The target is a putative endonuclease from bacteria.

Target sequence: MDKTYYVYLLTNWDNRVMYVGVTNNLERRIYEHKNKLVDGFTKKYNVEKLVYFETASDVLAAIEREKQIKKWRREKKNQLVAGTNPEWKDLSLEWE

Starting nanobody (VHH), numbered sequentially along the chain: EVQLVESGGGLVKPGGSLRLSCAASGFTLGDYYMAWFRQAPGKEREFVSAILTDGVIFYADSVKGRFTISRDNAKNSLYLQMNSLRAEDTAVYYCARWIDPDDEDSSNKLGYWGQGTLVTVSS

The predicted pose of the binder on its target:
């Protein structure tokens, strides 16, 4: 069975606060964020809107990519999101 | 000042179980991406499992379903429960403070590693 890993970006409702994360189950992880089941930054700042994700088949690659993106200035993170999601919609709403 | 001390290795028959422990000192284990790696004789060090600061857990395909990573923040310790062991699992196992997610400059630096604990799976 192929394994899929996700590097994803969340924002709050007005896109001012941004979080970068890694998971092996994107739908479950986003559910956990939206229901405040994850302690820390995203719970504290209501960061739950999924604005970007990408996949990787290797966990080490996913973690290195997450670290790479975390280092970027906000402008570059914004460019990554806008490249596939220019309206900054919550991508998880398409799952329902 | 940062120290990682592994224990729990030993000789075990195929199908057996071992529990590895890693006692950390000099830092708060829950603030870092923590990992287990292993190195068999003549091979490169390979990833086994990681637990991230937000509790997300990863396993290499070769160990998924048989190994369980966990941590105990009160004891500042990392664990690896290894079940259904196979000869291919024979290796020195290393605990690592792998990645500091808050240090923007640390992405390519190796973290701190323990001395390793030997696991031998043999009939």
């Amino acid at each position: 069975m192929d394994k899929t890993y996700y590097v994803y970006l969340l924002t709050n409702w007005d896109n001012r606060v941004m979080y970068v994360g890694v998971t092996n189950n994107l739908e479950r992880r986003i559910y956990e964020h939206k229901n405040k089941l994850v302690d820390g930054f995203t719970k504290k700042y209501n960061v739950e809107k999924l604005v970007y994700f990408e996949t990787a088949s290797d966990v080490l690659a996913a973690i290195e990519r997450e670290k790479q993106i975390k280092k970027w200035r906000r402008e570059k993170k914004n460019q990554l999101v806008a490249g596939t999601n220019p309206e900054w919609k919550d991508l998880s709403l398409e799952w329902e | 000042e940062v120290q990682l001390v592994e224990s729990g290795g030993g000789l075990v028959k195929p199908g057996g179980s071992l529990r590895l422990s890693c006692a950390a000192s000099g830092f708060t284990l829950g603030d870092y991406y923590m990992a287990w790696f292993r190195q068999a004789p003549g091979k490169e060090r390979e990833f086994v499992s990681a637990i991230l600061t937000d509790g997300v857990i990863f396993y290499a395909d070769s160990v998924k379903g048989r190994f369980t990573i966990s941590r105990d923040n009160a004891k500042n310790s990392l664990y690896l429960q290894m079940n259904s062991l196979r000869a291919e699992d024979t290796a020195v196992y290393y605990c690592a403070r792998w990645i500091d997610p808050d240090d923007e400059d640390s992405s390519n630096k190796l973290g701190y590693w323990g001395q390793g604990t030997l696991v031998t799976v043999s009939s």

All structures, and every verdict on whether a change strengthens, weakens or maintains binding, come from computation rather than measurement.

The first variant carries L52F in the binder's CDR2, and it is predicted to bind worse than the starting design. A branched aliphatic side chain gives way to a larger, flat aromatic ring. Neither design is placed reliably on the target, so contacts cannot explain the difference. The starting design remains the template, the best design so far and the one on which the next change is made.

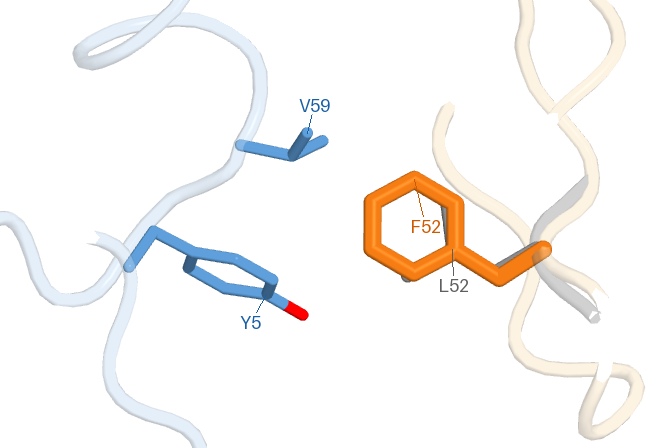
L52F near target Y5 and V59, with the old binder laid onto the new pose; in all close-ups the old side chain is gray, the new one orange and the target's residues blue. Throughout, dashed lines are the polar contacts of just the one model drawn; the text follows the consensus of the predictions, so the two can differ.

With W98L, in CDR3, predicted affinity falls. Leucine keeps the position hydrophobic but gives up the broad surface of the indole ring. The binding mode is uncertain both before and after, so the loss cannot be tied to a particular target residue.

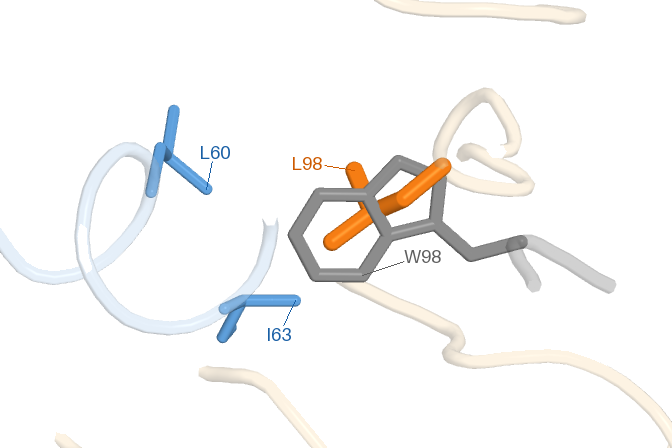
W98L, shown with target L60 and I63.

Back in CDR2, F58M has a negative predicted effect. Methionine is nonpolar like phenylalanine, but it is a flexible chain in place of a rigid ring. The ring's shape may matter here, although neither design has a dependable pose in which to check that idea.

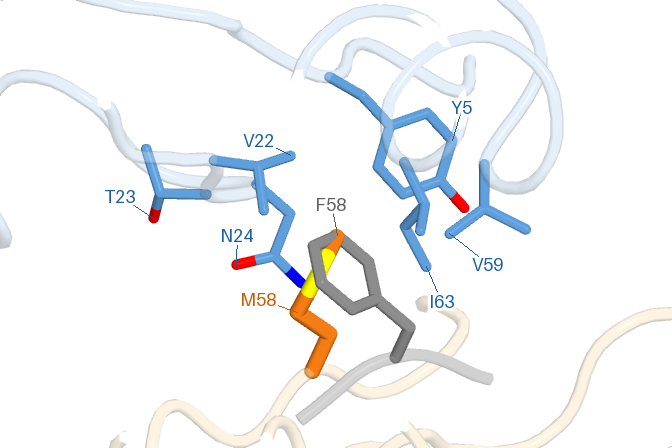
F58M among target Y5, V22, T23, N24, V59 and I63.

F58S, at the same position, is also predicted to bind worse. Serine removes nearly all the bulk and adds a hydroxyl group. The complex is still unresolved, but two very different replacements both rank below phenylalanine, which suggests that a large aromatic side chain suits this position.

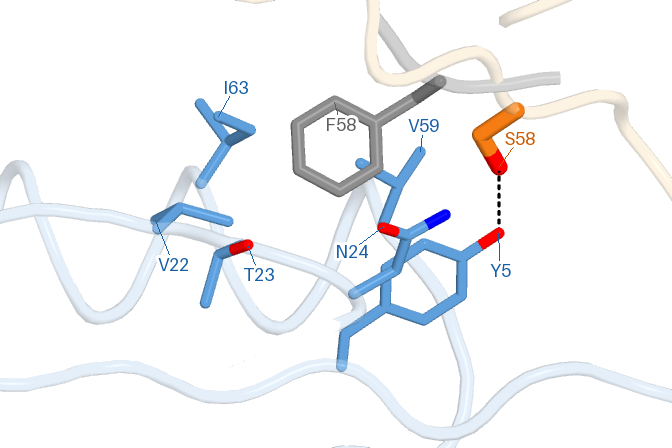
F58S with target Y5, V22, T23, N24, V59 and I63 around it.

The next variant makes the CDR2 change V56Y, and predicted affinity drops. Tyrosine needs far more room than valine and brings a polar tip. With no trustworthy placement for either design, the cause stays open, and the template is unchanged.

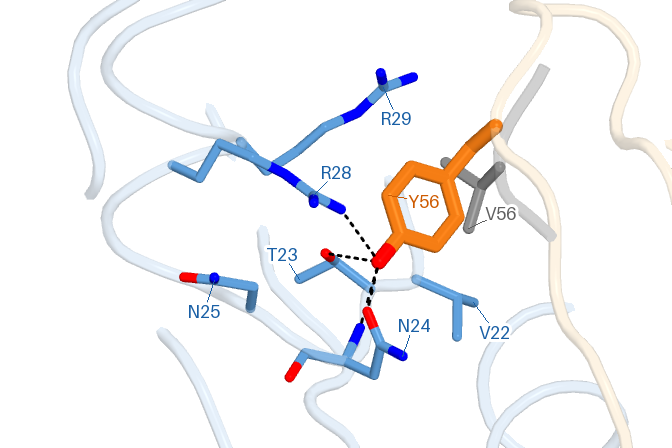
V56Y beside the target stretch from V22 to N25, along with R28 and R29.

For P101Y in CDR3, the predicted effect is positive. The binder now takes up a pose defined well enough for its contacts to be read, yet Y101 itself makes no consistent contact with the target. The benefit may therefore be indirect. Proline restricts the backbone and lacks an amide hydrogen, so removing it could let the loop adopt a more suitable shape. This variant becomes the template, and the following changes are made on top of P101Y.

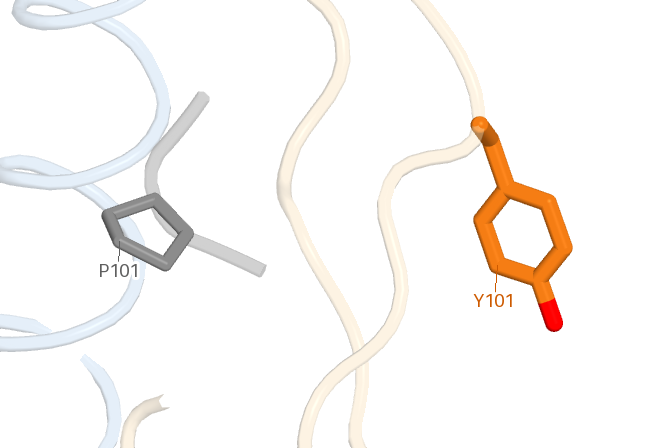
P101Y, with the old binder laid onto the new pose and no target residue near enough to draw.

W98L is tried again on this template and is predicted to bind worse. The binder's W98 can now be seen lying against target L60, I63 and K67, all in helical structure. The leucine, the isoleucine and the hydrocarbon stem of the lysine offer an extended nonpolar surface, a natural partner for an indole. With L98 the pose becomes uncertain again, plausibly because the smaller side chain cannot cover that surface.

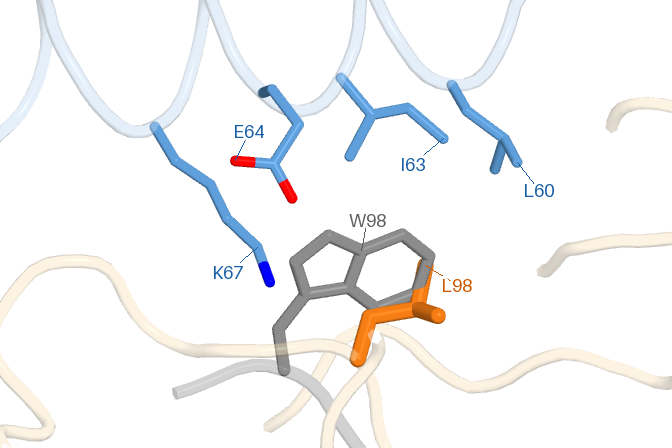
W98L facing target L60, I63, E64 and K67.

Under W98K, predicted affinity falls steeply, and the binder again has no reliable placement. Lysine is long but narrow, and it would bring a positive charge next to target L60, I63 and K67. Lost packing together with a poorly accommodated charge could explain why it fares worse than leucine.

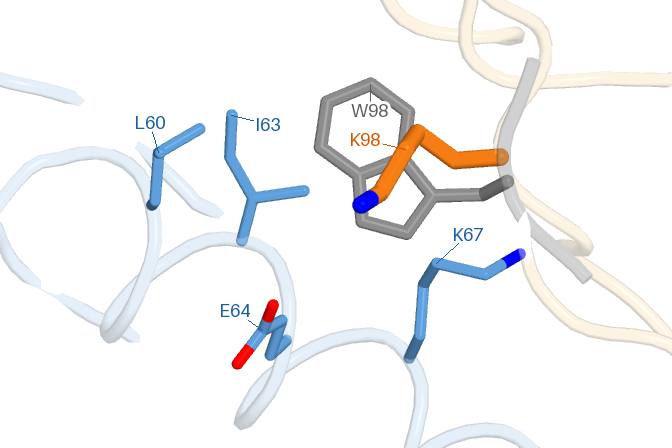
W98K laid onto the earlier design's pose, with target L60, I63, E64 and K67.

Further along CDR3, D100W has a negative predicted effect. In the template, D100 forms a salt bridge with target K71. The tryptophan instead rests against target K67 and K71, while the binder's D102 picks up a salt bridge to K71. Since that lysine still has an acidic partner, the contacts do not clearly account for the decline. The bulky ring may fit the loop poorly, and its new packing is no guarantee of a better design.

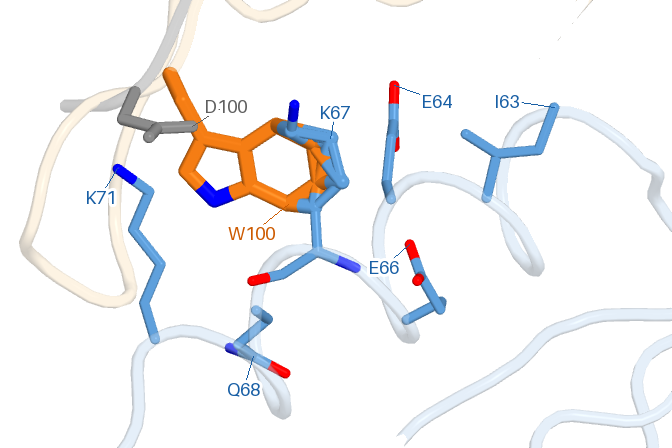
D100W alongside target I63, E64, E66, K67, Q68 and K71.

The variant with E104F, also in CDR3, is predicted to bind far worse. E104 only grazes target W72 and K76, yet with phenylalanine there the complex no longer has a well-defined arrangement. Such light contacts do not explain so large an effect. The glutamate may help through longer-range attraction to the target's lysines, or an exposed hydrophobic ring may disturb the loop.

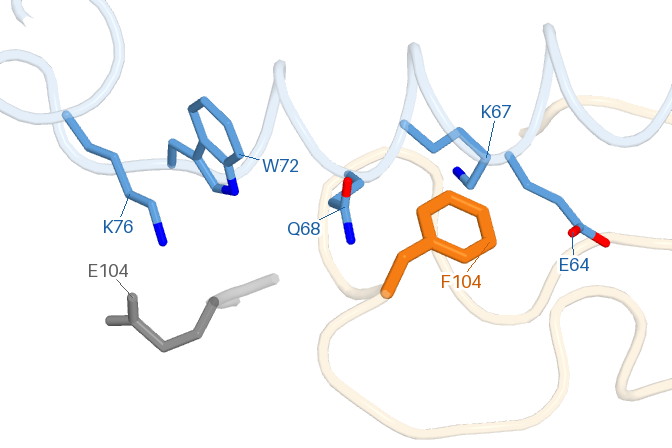
E104F laid onto the earlier design's pose, near target E64, K67, Q68, W72 and K76.

W98S lowers predicted affinity sharply. The tryptophan's packing against target L60, I63 and K67 gives way to an unsettled binding mode. Serine is small and polar, so it probably offers that nonpolar surface almost nothing. It also shows that a large loss at this position does not require an added charge.

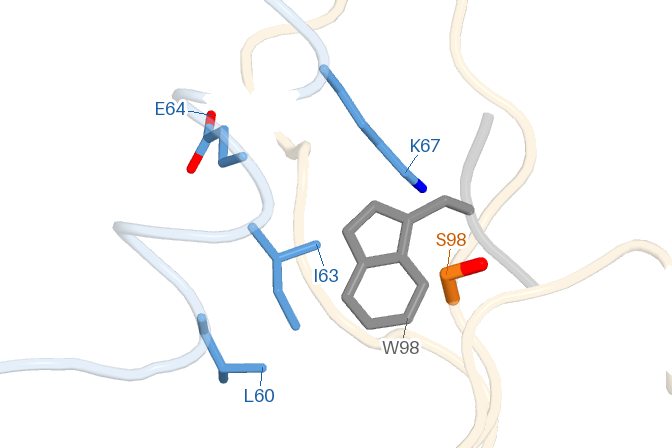
W98S opposite target L60, I63, E64 and K67.

In CDR2, the predicted effect of D54L is strongly negative. The binder's D54 makes a hydrogen bond to target Y19 and a salt bridge with target R29. Leucine has a similar branched outline but can make neither interaction, and the variant cannot be placed with confidence. The likely lesson is that this site needs the chemistry of the carboxylate, and that filling the space is not enough.

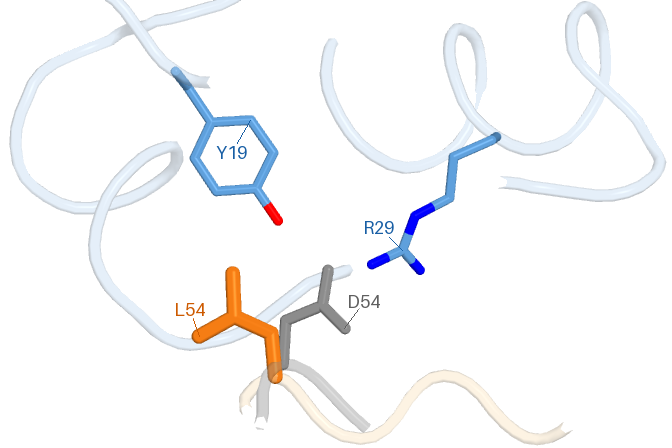
D54L laid onto the earlier design's pose, with target Y19 and R29.

The CDR1 change Y33L gives a variant predicted to bind much worse. Y33 does two jobs in the template: it nestles against target I63, E66 and K67, and it hydrogen-bonds to E66 and K70. Tyrosine suits such a boundary between nonpolar and charged surface because it carries a hydroxyl at the end of a ring. Leucine has neither the reach nor the hydroxyl, which may be why the pose loses definition.

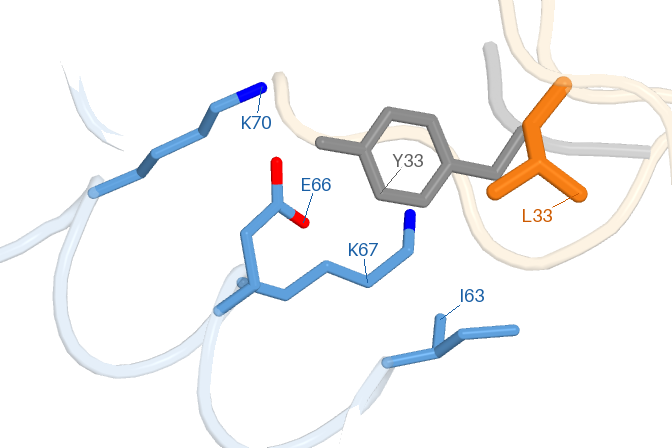
Y33L next to target I63, E66, K67 and K70.

With W98I, predicted affinity falls, and the pose in which W98 meets target L60, I63 and K67 is no longer dependable. The replacements on this template now form a pattern. Isoleucine and leucine cost less than lysine and serine, but all rank below tryptophan. Hydrophobic character seems to provide part of what the position needs, and the size and flatness of the indole the rest.

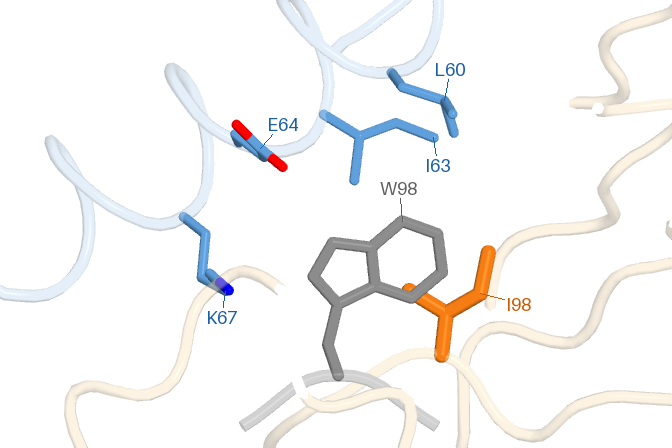
W98I, drawn with target L60, I63, E64 and K67.

D100Q leaves predicted affinity about where it was. The salt bridge from D100 to target K71 disappears, and the neutral glutamine merely brushes target K67. That bridge thus appears dispensable, which supports the idea that the trouble with D100W lies in the tryptophan more than in the missing charge. With no gain from the change, the template keeps D100.

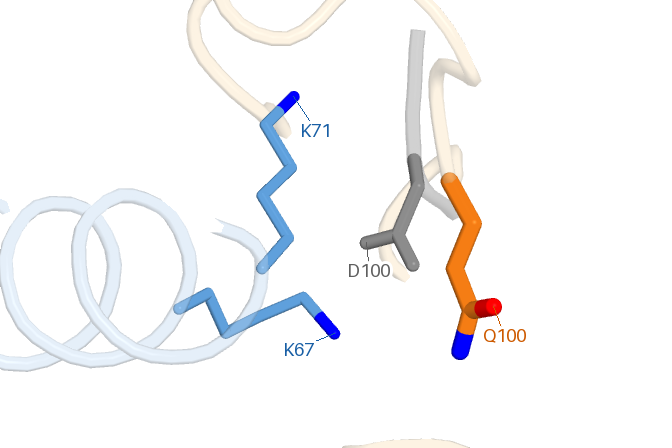
D100Q close to target K67 and K71.

When V56E is introduced in CDR2, predicted affinity rises greatly. Valine makes only glancing contact with target V22 and R29. Glutamate lies along target T23 and R29, hydrogen-bonds to T23, and forms salt bridges with R28 and R29. Backbone hydrogen bonds also appear elsewhere, between binder D54 and target R29 and between binder Y101 and target K71.

The neighboring arginines make a positive patch that seems to reward an acid enough to outweigh the like charge of target E32 nearby. Since V56Y lowers predicted affinity in the starting design, charge is a likelier explanation than added size. The template now carries V56E/P101Y.

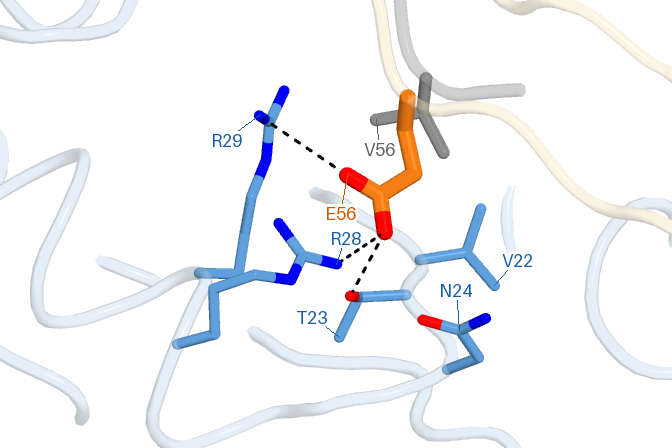
V56E amid target V22, T23, N24, R28 and R29.

On this background, W98L once more has a negative predicted effect. This time the pose holds, so the two side chains can be compared directly. Tryptophan spans target L60, I63 and K67, whereas leucine reaches only I63. The added CDR2 interactions may keep the binder in place, but the full spread of the indole still appears to matter.

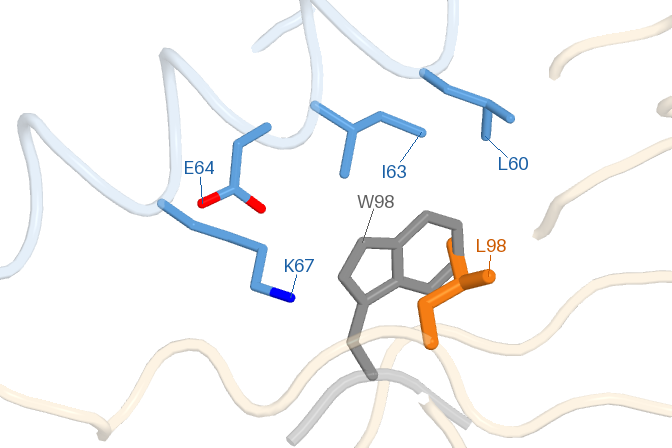
W98L in a close-up with target L60, I63, E64 and K67.

The Y33E variant is predicted to bind worse than the template. Glutamate gains a salt bridge with target K67, but it sits near the like charge of target E66. It also gives up tyrosine's packing against I63, E66 and K67 and its hydrogen bonds to E66 and K70. Taken with Y33L, this suggests that neither a plain hydrophobe nor an acid can stand in for a ring with a polar tip.

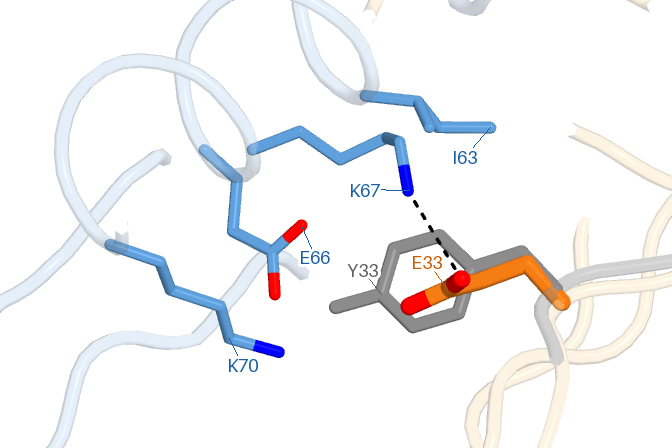
Y33E with target I63, E66, K67 and K70 nearby.

Y101D revisits position 101 of CDR3, and predicted affinity rises. In the current template, Y101 leans on target K67 and K71 and shares a backbone hydrogen bond with K71. Aspartate keeps that hydrogen bond and trades the packing for a salt bridge with K71. Both tyrosine and aspartate free the backbone from proline's constraint, and aspartate probably adds a better match to the lysine's charge. The change is kept.

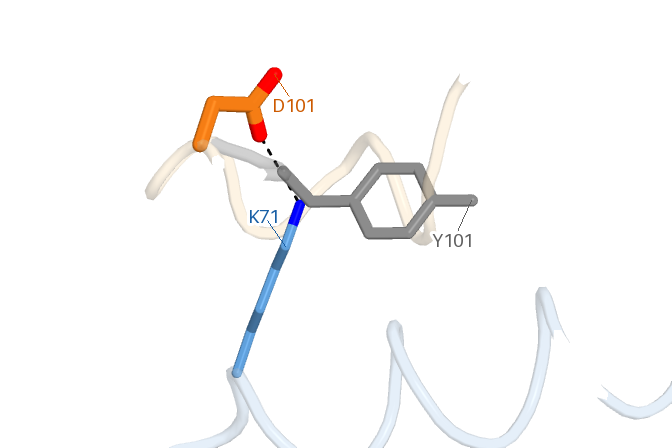
Y101D beside target K71, with the old binder laid onto the new pose.

The best design overall differs from the start by V56E/P101D. It is predicted to bind far better than the starting nanobody, and its modelled interface is of moderate confidence.

Final sequence: EVQLVESGGGLVKPGGSLRLSCAASGFTLGDYYMAWFRQAPGKEREFVSAILTDGEIFYADSVKGRFTISRDNAKNSLYLQMNSLRAEDTAVYYCARWIDDDDEDSSNKLGYWGQGTLVTVSS

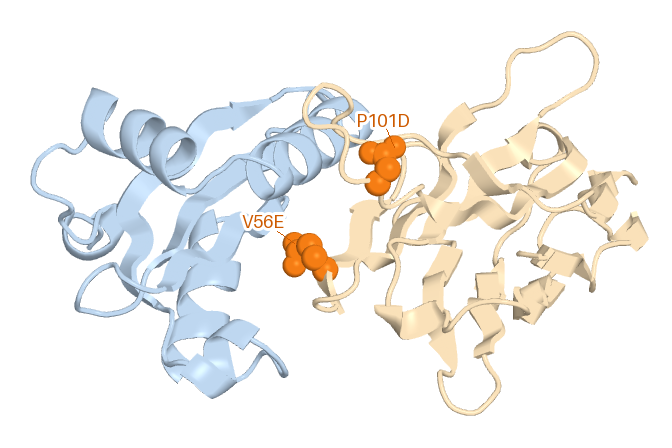
The whole final complex, with the target in pale blue, the binder in pale orange and the side chains changed by V56E/P101D as orange spheres.

Against this target, the predictions favor a binder with an aromatic center and acidic residues on either side. At the center, binder position 98 calls for a broad ring to cover target L60, I63 and K67. Position 33 is best served by tyrosine, which packs against the same helical surface while hydrogen-bonding to target E66 and K70. Binder F58 contacts target Y5, V22, T23, N24, V59 and I63 in the final model, consistent with the preference for its ring over methionine or serine.

On one side, the predictions favor carboxylates at binder positions 54 and 56, where D54 engages target Y19 and R29 and E56 engages T23, R28 and R29. On the other, they favor aspartate at 101, paired with target K71. They also favor keeping binder E104 over phenylalanine, for reasons its contacts leave unclear, while position 100 accepts glutamine about as well as aspartate.

Other contacts appear in the model but are not tested by any variant. In the binder's framework, F37 meets target L60, F47 meets V59 and L60, and D61 forms a salt bridge with target K3, although binder K64 puts a like charge near that lysine. In CDR3, D103 and S106 make backbone hydrogen bonds with target K71, and N108 rests against target E64 and K67.

The predictions disfavor replacing the aromatics at binder positions 33, 58 and 98, putting leucine at 54, or leaving proline at 101. They also disfavor the bulky rings tried at 52, 56, 100 and 104. Added negative charge is favored where it meets the target's basic residues, as at 56 and 101, but not at 33, where it displaces central packing and hydrogen bonds.